Q: What is the target?

A: Ribosome silencing factor from an unclassified Marinicella, or possibly one domain of it.

Q: Here are the sequences.

Target: MQKIKQLTEETTKAVHHIILESLEDAKAQEITVLDVSHLTSITDHMIICNGTSARHMHSMAKKVIDAIRESGFHIMTTEGFGSSDWLIVDCGDAVVHIMSKDSRGFYHLEGLWDIKLAAE

Starting minibinder, 65 residues: NKEVEKAIKEYEEVMKELKKIPGMGPPMFLLRKLHKKVREGEKKDLIILKKLIRIAKRFIKEARQ

The two are predicted to dock like this:
């Protein structure tokens, strides 16, 4: 039990930490990390942040992708390249959402994971 | 399973409308992943899928104005 849990946490923290470091290096704004592993089965962590322009957002996504690949992890997919509103980088154990400030406010992604509303 | 069937039907309707709107790849991506898990029997993902469908319907309405 403890050995299985430790391995899972080490894998999750490694991917999650690589992403955070990359986003900080890319000057991402308003980084929020959500542990969603108890709320959904599609990933363990949702990482949500803002970019200030389409070019900035694409640079942020590229830095995350490069860092993940250099660390030996696999990128599952990307969505929204060419967008100035919302980019997704699916790293498997974590999904990164790079958004404009307006898009993030409109979708209220953090609220999606509020389980109290789901219980109704 | 009627709740699941209803959610899948609503998912299909929302995806059809989102395809018509530029830049909806990210919400469609999330809807697809949640839809797959719901079809596999994951009940917690049904709750999240239904919430995201509601959000997507709002965005579709805004895009038409």

Where is the site?

A: The binder's second helix lies across target strands bearing Trp86, Ile88 and Asp90. Its third helix meets the target's Leu39–Ile42 loop and helical residues including Phe106, Tyr107 and Leu112. All structures and binding changes here are computed, not measured. Each variant changes the parent, the best binder so far.

Q: Could Gly25→Glu with Phe29→Trp weaken the interaction?

A: Unlikely; predicted binding stays similar. Glu25, like the glycine, only grazes target Glu79. Trp29 keeps much of phenylalanine's packing, hydrogen-bonds to target Thr77 and reaches Val95. However, binder Leu30 loses its contacts, perhaps cancelling the gain.

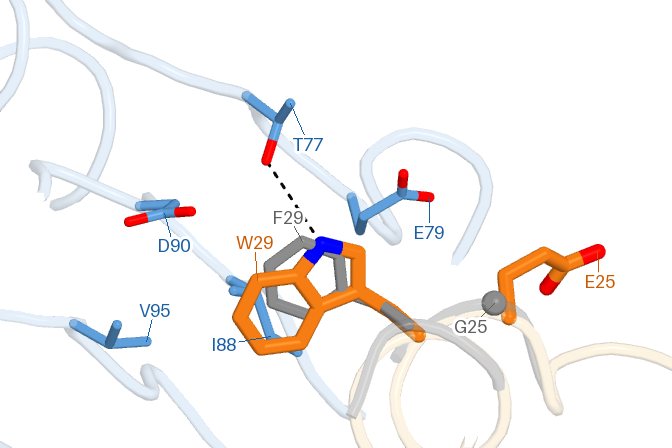
Phe29→Trp and Gly25→Glu near target Thr77, Glu79 and Ile88, with old side chains gray, new ones orange and target residues blue. Throughout, dashed lines are the polar contacts of just the one model drawn; the description keeps to bonds found in a majority of the models.

Q: If Lys33→Leu were made, would the binder be stronger or weaker?

A: Neither, by prediction. Leucine still packs against target Ile42 but loses the salt bridge to Asp90, and binder Phe59 slips off target Tyr107. The bridge seems dispensable.

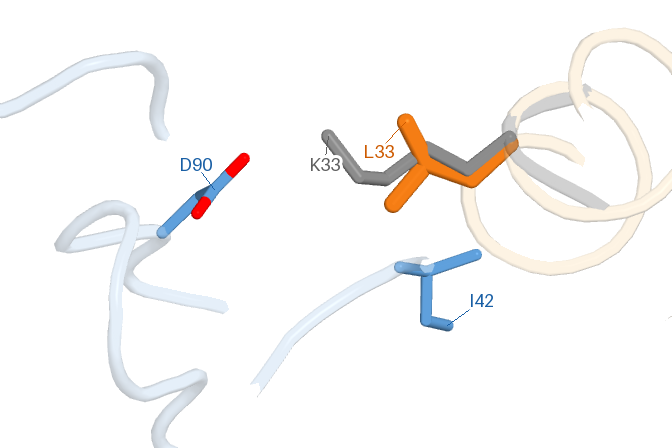
Lys33→Leu beside target Ile42 and Asp90.

Q: Relative to the parent, is the Pro26→Glu, Lys44→Tyr variant tighter or looser?

A: Predicted to be far looser, with no reliable placement on the target. Pro26 nestled against target Gly80, Trp86 and Ile88, a largely nonpolar patch that may resist a charge. Lys44 lay along target Leu39, Thr40 and Ser41, hydrogen-bonding to Ser37's backbone. Either change could be responsible.

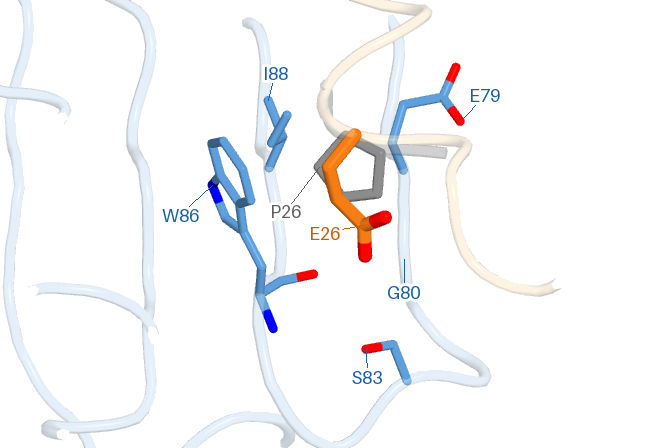
Pro26→Glu near target Gly80, Trp86 and Ile88.

Q: Rate Leu30→Phe with Ile47→Ser as positive, negative or null for affinity.

A: Negative, the predictions say. Phe30 keeps target Ile88 and His97 and reaches Ile42, Met46 and Trp113, but leaves Trp86. Ser47 loses a faint touch on target Ala118. Binder Lys44 and Ile48 also shed contacts, so the larger ring may shift the fit.

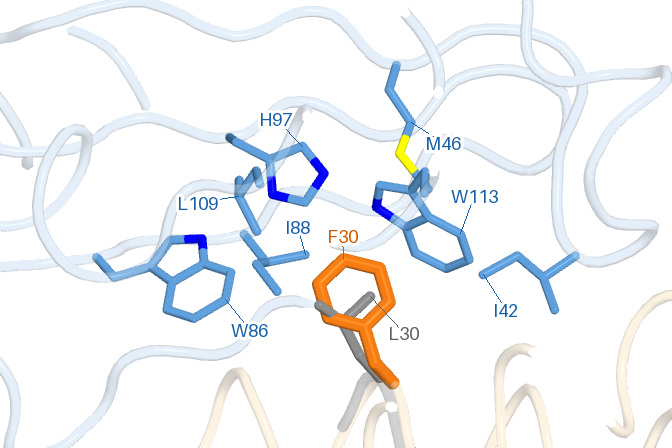
Leu30→Phe among target Ile42, Trp86, Ile88, His97 and Trp113.

Q: Would Ile48→Val with Arg58→Asn mature affinity?

A: No, computed affinity stays flat. The smaller valine still covers target Leu112 and Trp113. Asn58 loses arginine's hydrogen bond to the target's Phe106 backbone, apparently at little cost.

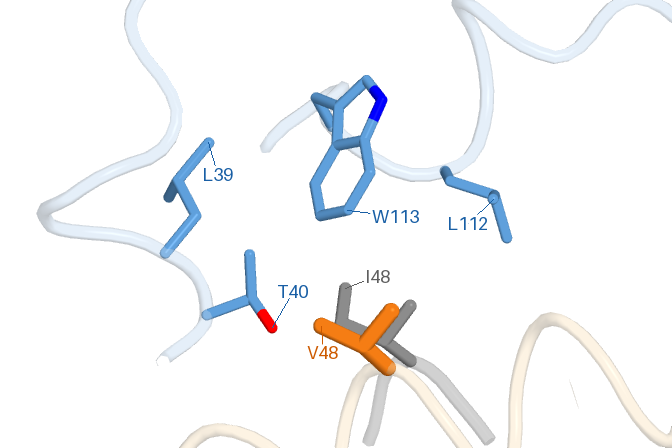
Ile48→Val against target Leu112 and Trp113.

Q: Weaker or stronger: the binder with Lys51→Arg and Glu62→Lys?

A: Stronger, as modelled, and this becomes the parent. Lys51 hydrogen-bonded to the backbone of target Gly111, Leu112 and Asp114; arginine keeps the Leu112 bond and packing and reaches Ala118. Lys62 rests on target Phe106, which glutamate hardly met. Binder Pro26 also gains target Glu79, and binder Ile55 gains target Leu112. Broader packing may explain the gain, but neither change is isolated.

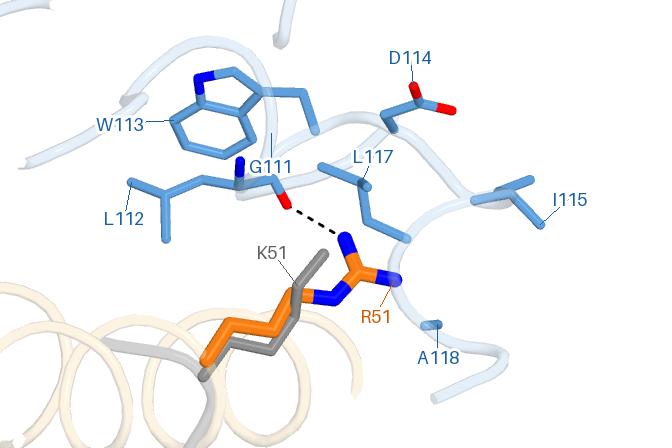
Lys51→Arg near target Leu112, Asp114 and Ala118.

Q: Could Lys37→Gly weaken the interaction?

A: Unlikely; it is expected to stay similar. Packing on target Ser41 fades, as does binder Asp45's packing on target Thr40, so these contacts seem minor.

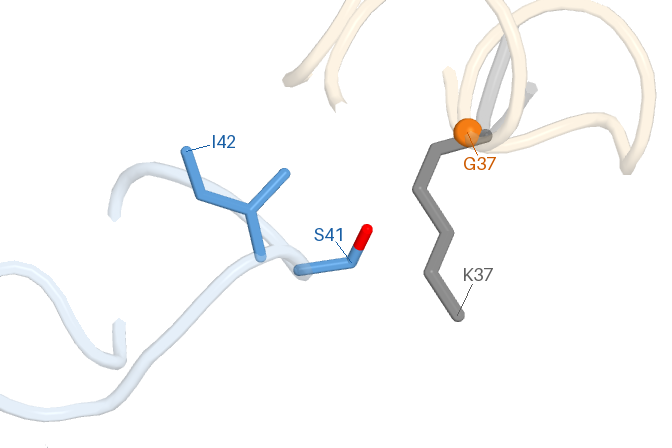
Lys37→Gly beside target Ser41 and Ile42.

Q: With Pro26→Ile and Arg51→Ile, would you call the binder stronger or weaker?

A: Much weaker in the prediction, with no dependable pose. Isoleucine cannot supply arginine's side-chain hydrogen bond to the target backbone, and may fit poorly where compact proline met target Gly80 and Trp86. The effects cannot be separated.

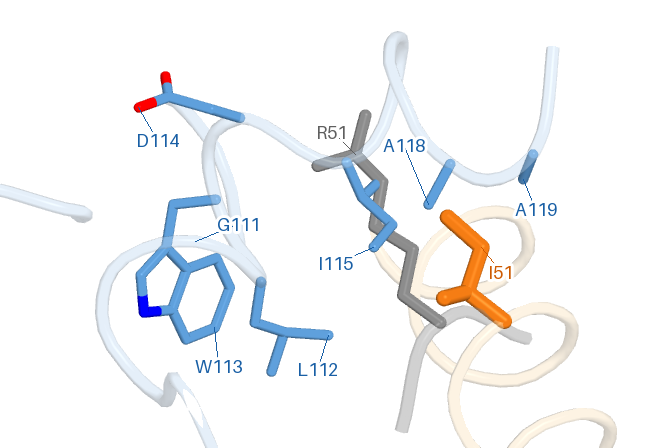
Arg51→Ile near target Leu112 and Ala118.

Q: Is the Asn1→Ser, Pro27→Leu variant tighter or looser than the parent?

A: Tighter, by prediction, and both changes carry forward. Neither residue at position 1 steadily contacts the target, and Leu27 packs on target Trp86 as proline did. Leucine might suit the helix or that ring better, but the contacts do not explain the gain.

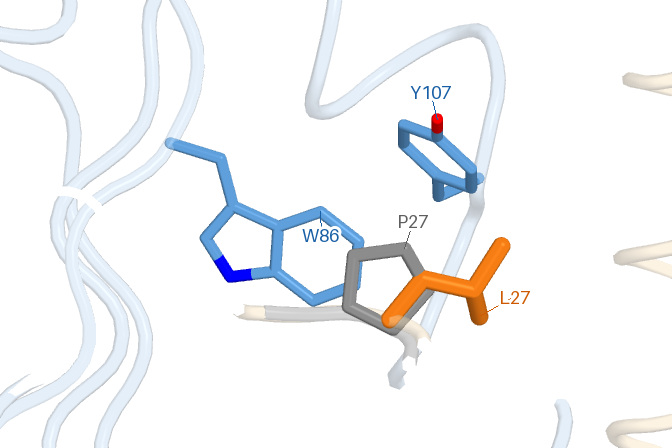
Pro27→Leu near target Trp86 and Tyr107.

Q: How do you rate Arg51→Tyr with Ile55→Phe?

A: Negative for predicted affinity. In this parent, Arg51 hydrogen-bonds to the backbone of target Leu112, Asp114 and Leu117; tyrosine merely packs on Leu112. Phe55 keeps target Tyr107 but loses Leu112, and binder Leu30 loses target Ile88. The rings seem poor substitutes for those interactions.

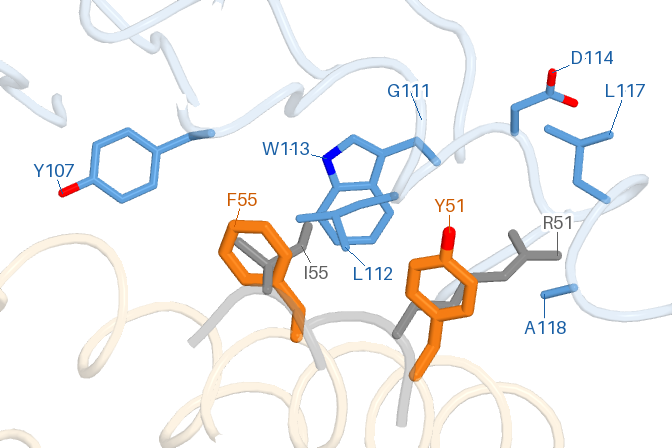
Arg51→Tyr and Ile55→Phe near target Tyr107, Leu112 and Leu117.

Q: Would Lys44→Gln with Arg51→Phe count as affinity-maturing?

A: No, it sharply erodes modelled affinity. Gln44 only brushes the target loop that lysine packed along. Phe51 retains packing on target Leu112 but no backbone hydrogen bonds. Binder Ile48 gains target Thr40, while binder Ile55 loses target Leu112. Both changes plausibly loosen the third helix's hold.

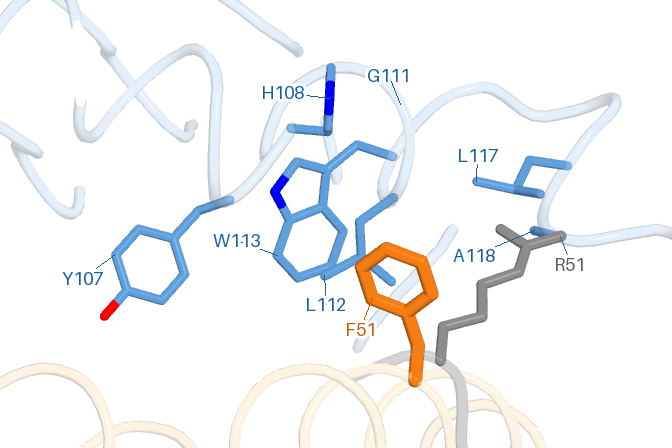
Arg51→Phe near target Leu112, Leu117 and Ala118.

Q: Weaker or stronger with Met24→Leu and Asp45→Asn?

A: Weaker, as computed. Position 24 skims target Tyr107 either way. Asn45 still hydrogen-bonds to target Thr40 and Ser41, but loses Ser41's backbone bond and packing. Binder Glu42 trades packing on that serine for a hydrogen bond, and binder Lys44 leaves it. A charged carboxylate may suit this loop's donors better than an amide.

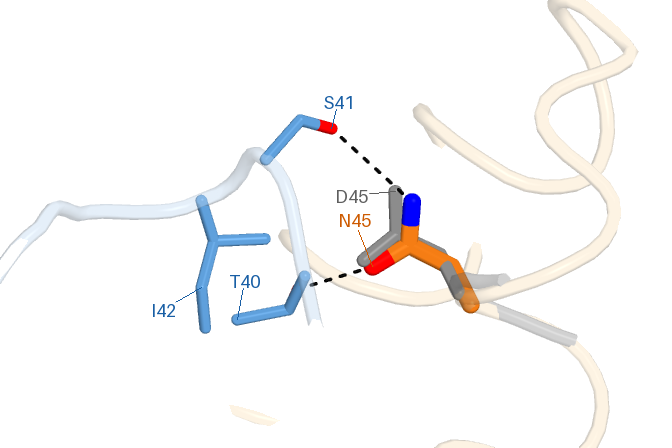
Asp45→Asn beside target Thr40 and Ser41.

Q: Could Asp45→Pro with Arg51→Tyr weaken the interaction?

A: Yes, predicted binding falls steeply, and no convincing pose emerges. Proline's side chain cannot hydrogen-bond to target Thr40 and Ser41 and may distort the helix, while arginine's backbone bonds around target Leu112 are probably lost too.

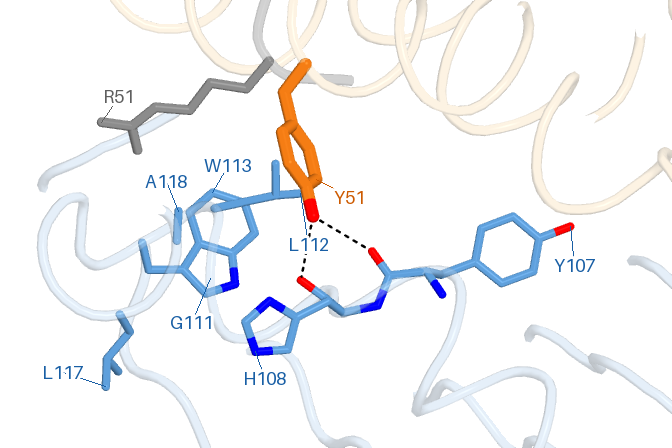
Arg51→Tyr near target Leu112, Leu117 and Ala118.

Q: If Leu34→Phe and Asp45→Tyr were made, would the binder be stronger or weaker?

A: Far weaker, by prediction, and its position is uncertain. Leu34 packed on target Ile42, and Asp45 bonded to the adjoining Thr40 and Ser41. Bulky rings may crowd this loop.

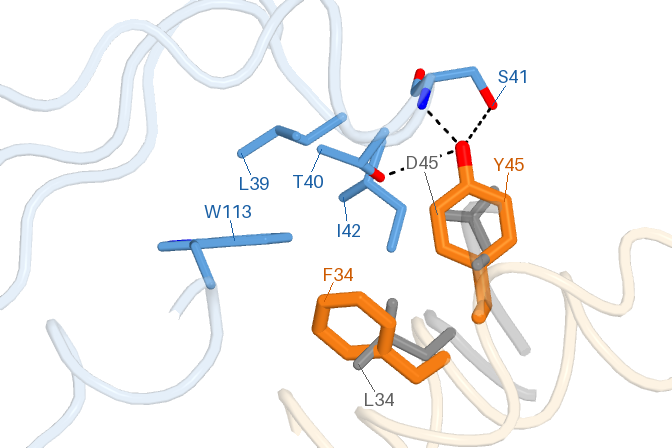
Asp45→Tyr and Leu34→Phe near target Thr40, Ser41 and Ile42.

Q: Is the Met24→Gln variant tighter or looser?

A: Tighter, as modelled, making it the new parent. This change stands alone, so it earns the credit. Both residues only graze target Tyr107 from a binder loop, leaving the gain unexplained by contacts.

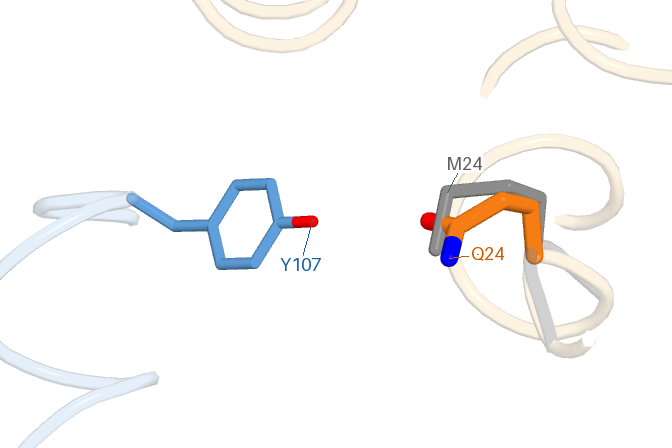
Met24→Gln near target Tyr107.

Q: Rate Leu30→Thr with Lys33→Leu.

A: Negative, according to the prediction. The shorter threonine scarcely reaches target Trp86, Ile88 and His97, and Leu33 keeps Ile42 but loses the Asp90 bridge. Binder Leu27 and Lys37 gain contacts, while binder Asp45 and Lys62 lose some. Lys33→Leu alone was neutral in an earlier parent, so Thr30 is the likelier cause.

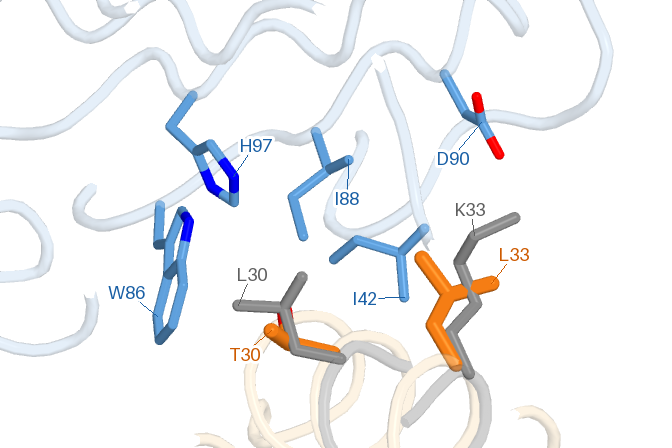
Leu30→Thr and Lys33→Leu near target Ile42, Trp86, Ile88, Asp90 and His97.

Q: Which design is best overall?

A: The one carrying Asn1→Ser, Met24→Gln, Pro27→Leu, Lys51→Arg and Glu62→Lys. It is predicted to bind far better than the start, with a confidently modelled interface.

Final binder: SKEVEKAIKEYEEVMKELKKIPGQGPLMFLLRKLHKKVREGEKKDLIILKRLIRIAKRFIKKARQ

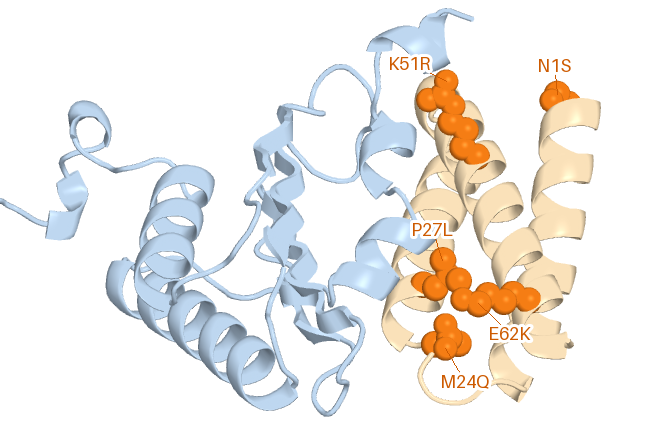
The final complex, with the target pale blue, the binder pale orange and side chains that differ from the start as orange spheres.

Q: What does this target want from a binder?

A: The predictions favor nonpolar packing flanked by polar anchors. On the second helix, that means compact Pro26, Leu27, an aromatic at 29 and medium-sized Leu30 over the target's Trp86 and Ile88 patch, with Leu34 on target Ile42. On the third, binder Ile48, Leu52, Ile55, Phe59 and Lys62 cover the surface formed by target Phe106, Tyr107, Leu112 and Trp113.

The favored anchors are binder Asp45, accepting hydrogen bonds from target Thr40 and Ser41 with long Lys44 alongside, and binder Arg51, donating them to the backbone around target Leu112. Glutamine is favored at 24, while binder positions 33, 37 and 58 look tolerant.

The predictions discourage replacing Pro26, Lys44 or Asp45, resizing Leu30, or putting a ring or nonpolar side chain at 51, though each of those warnings rests on paired changes.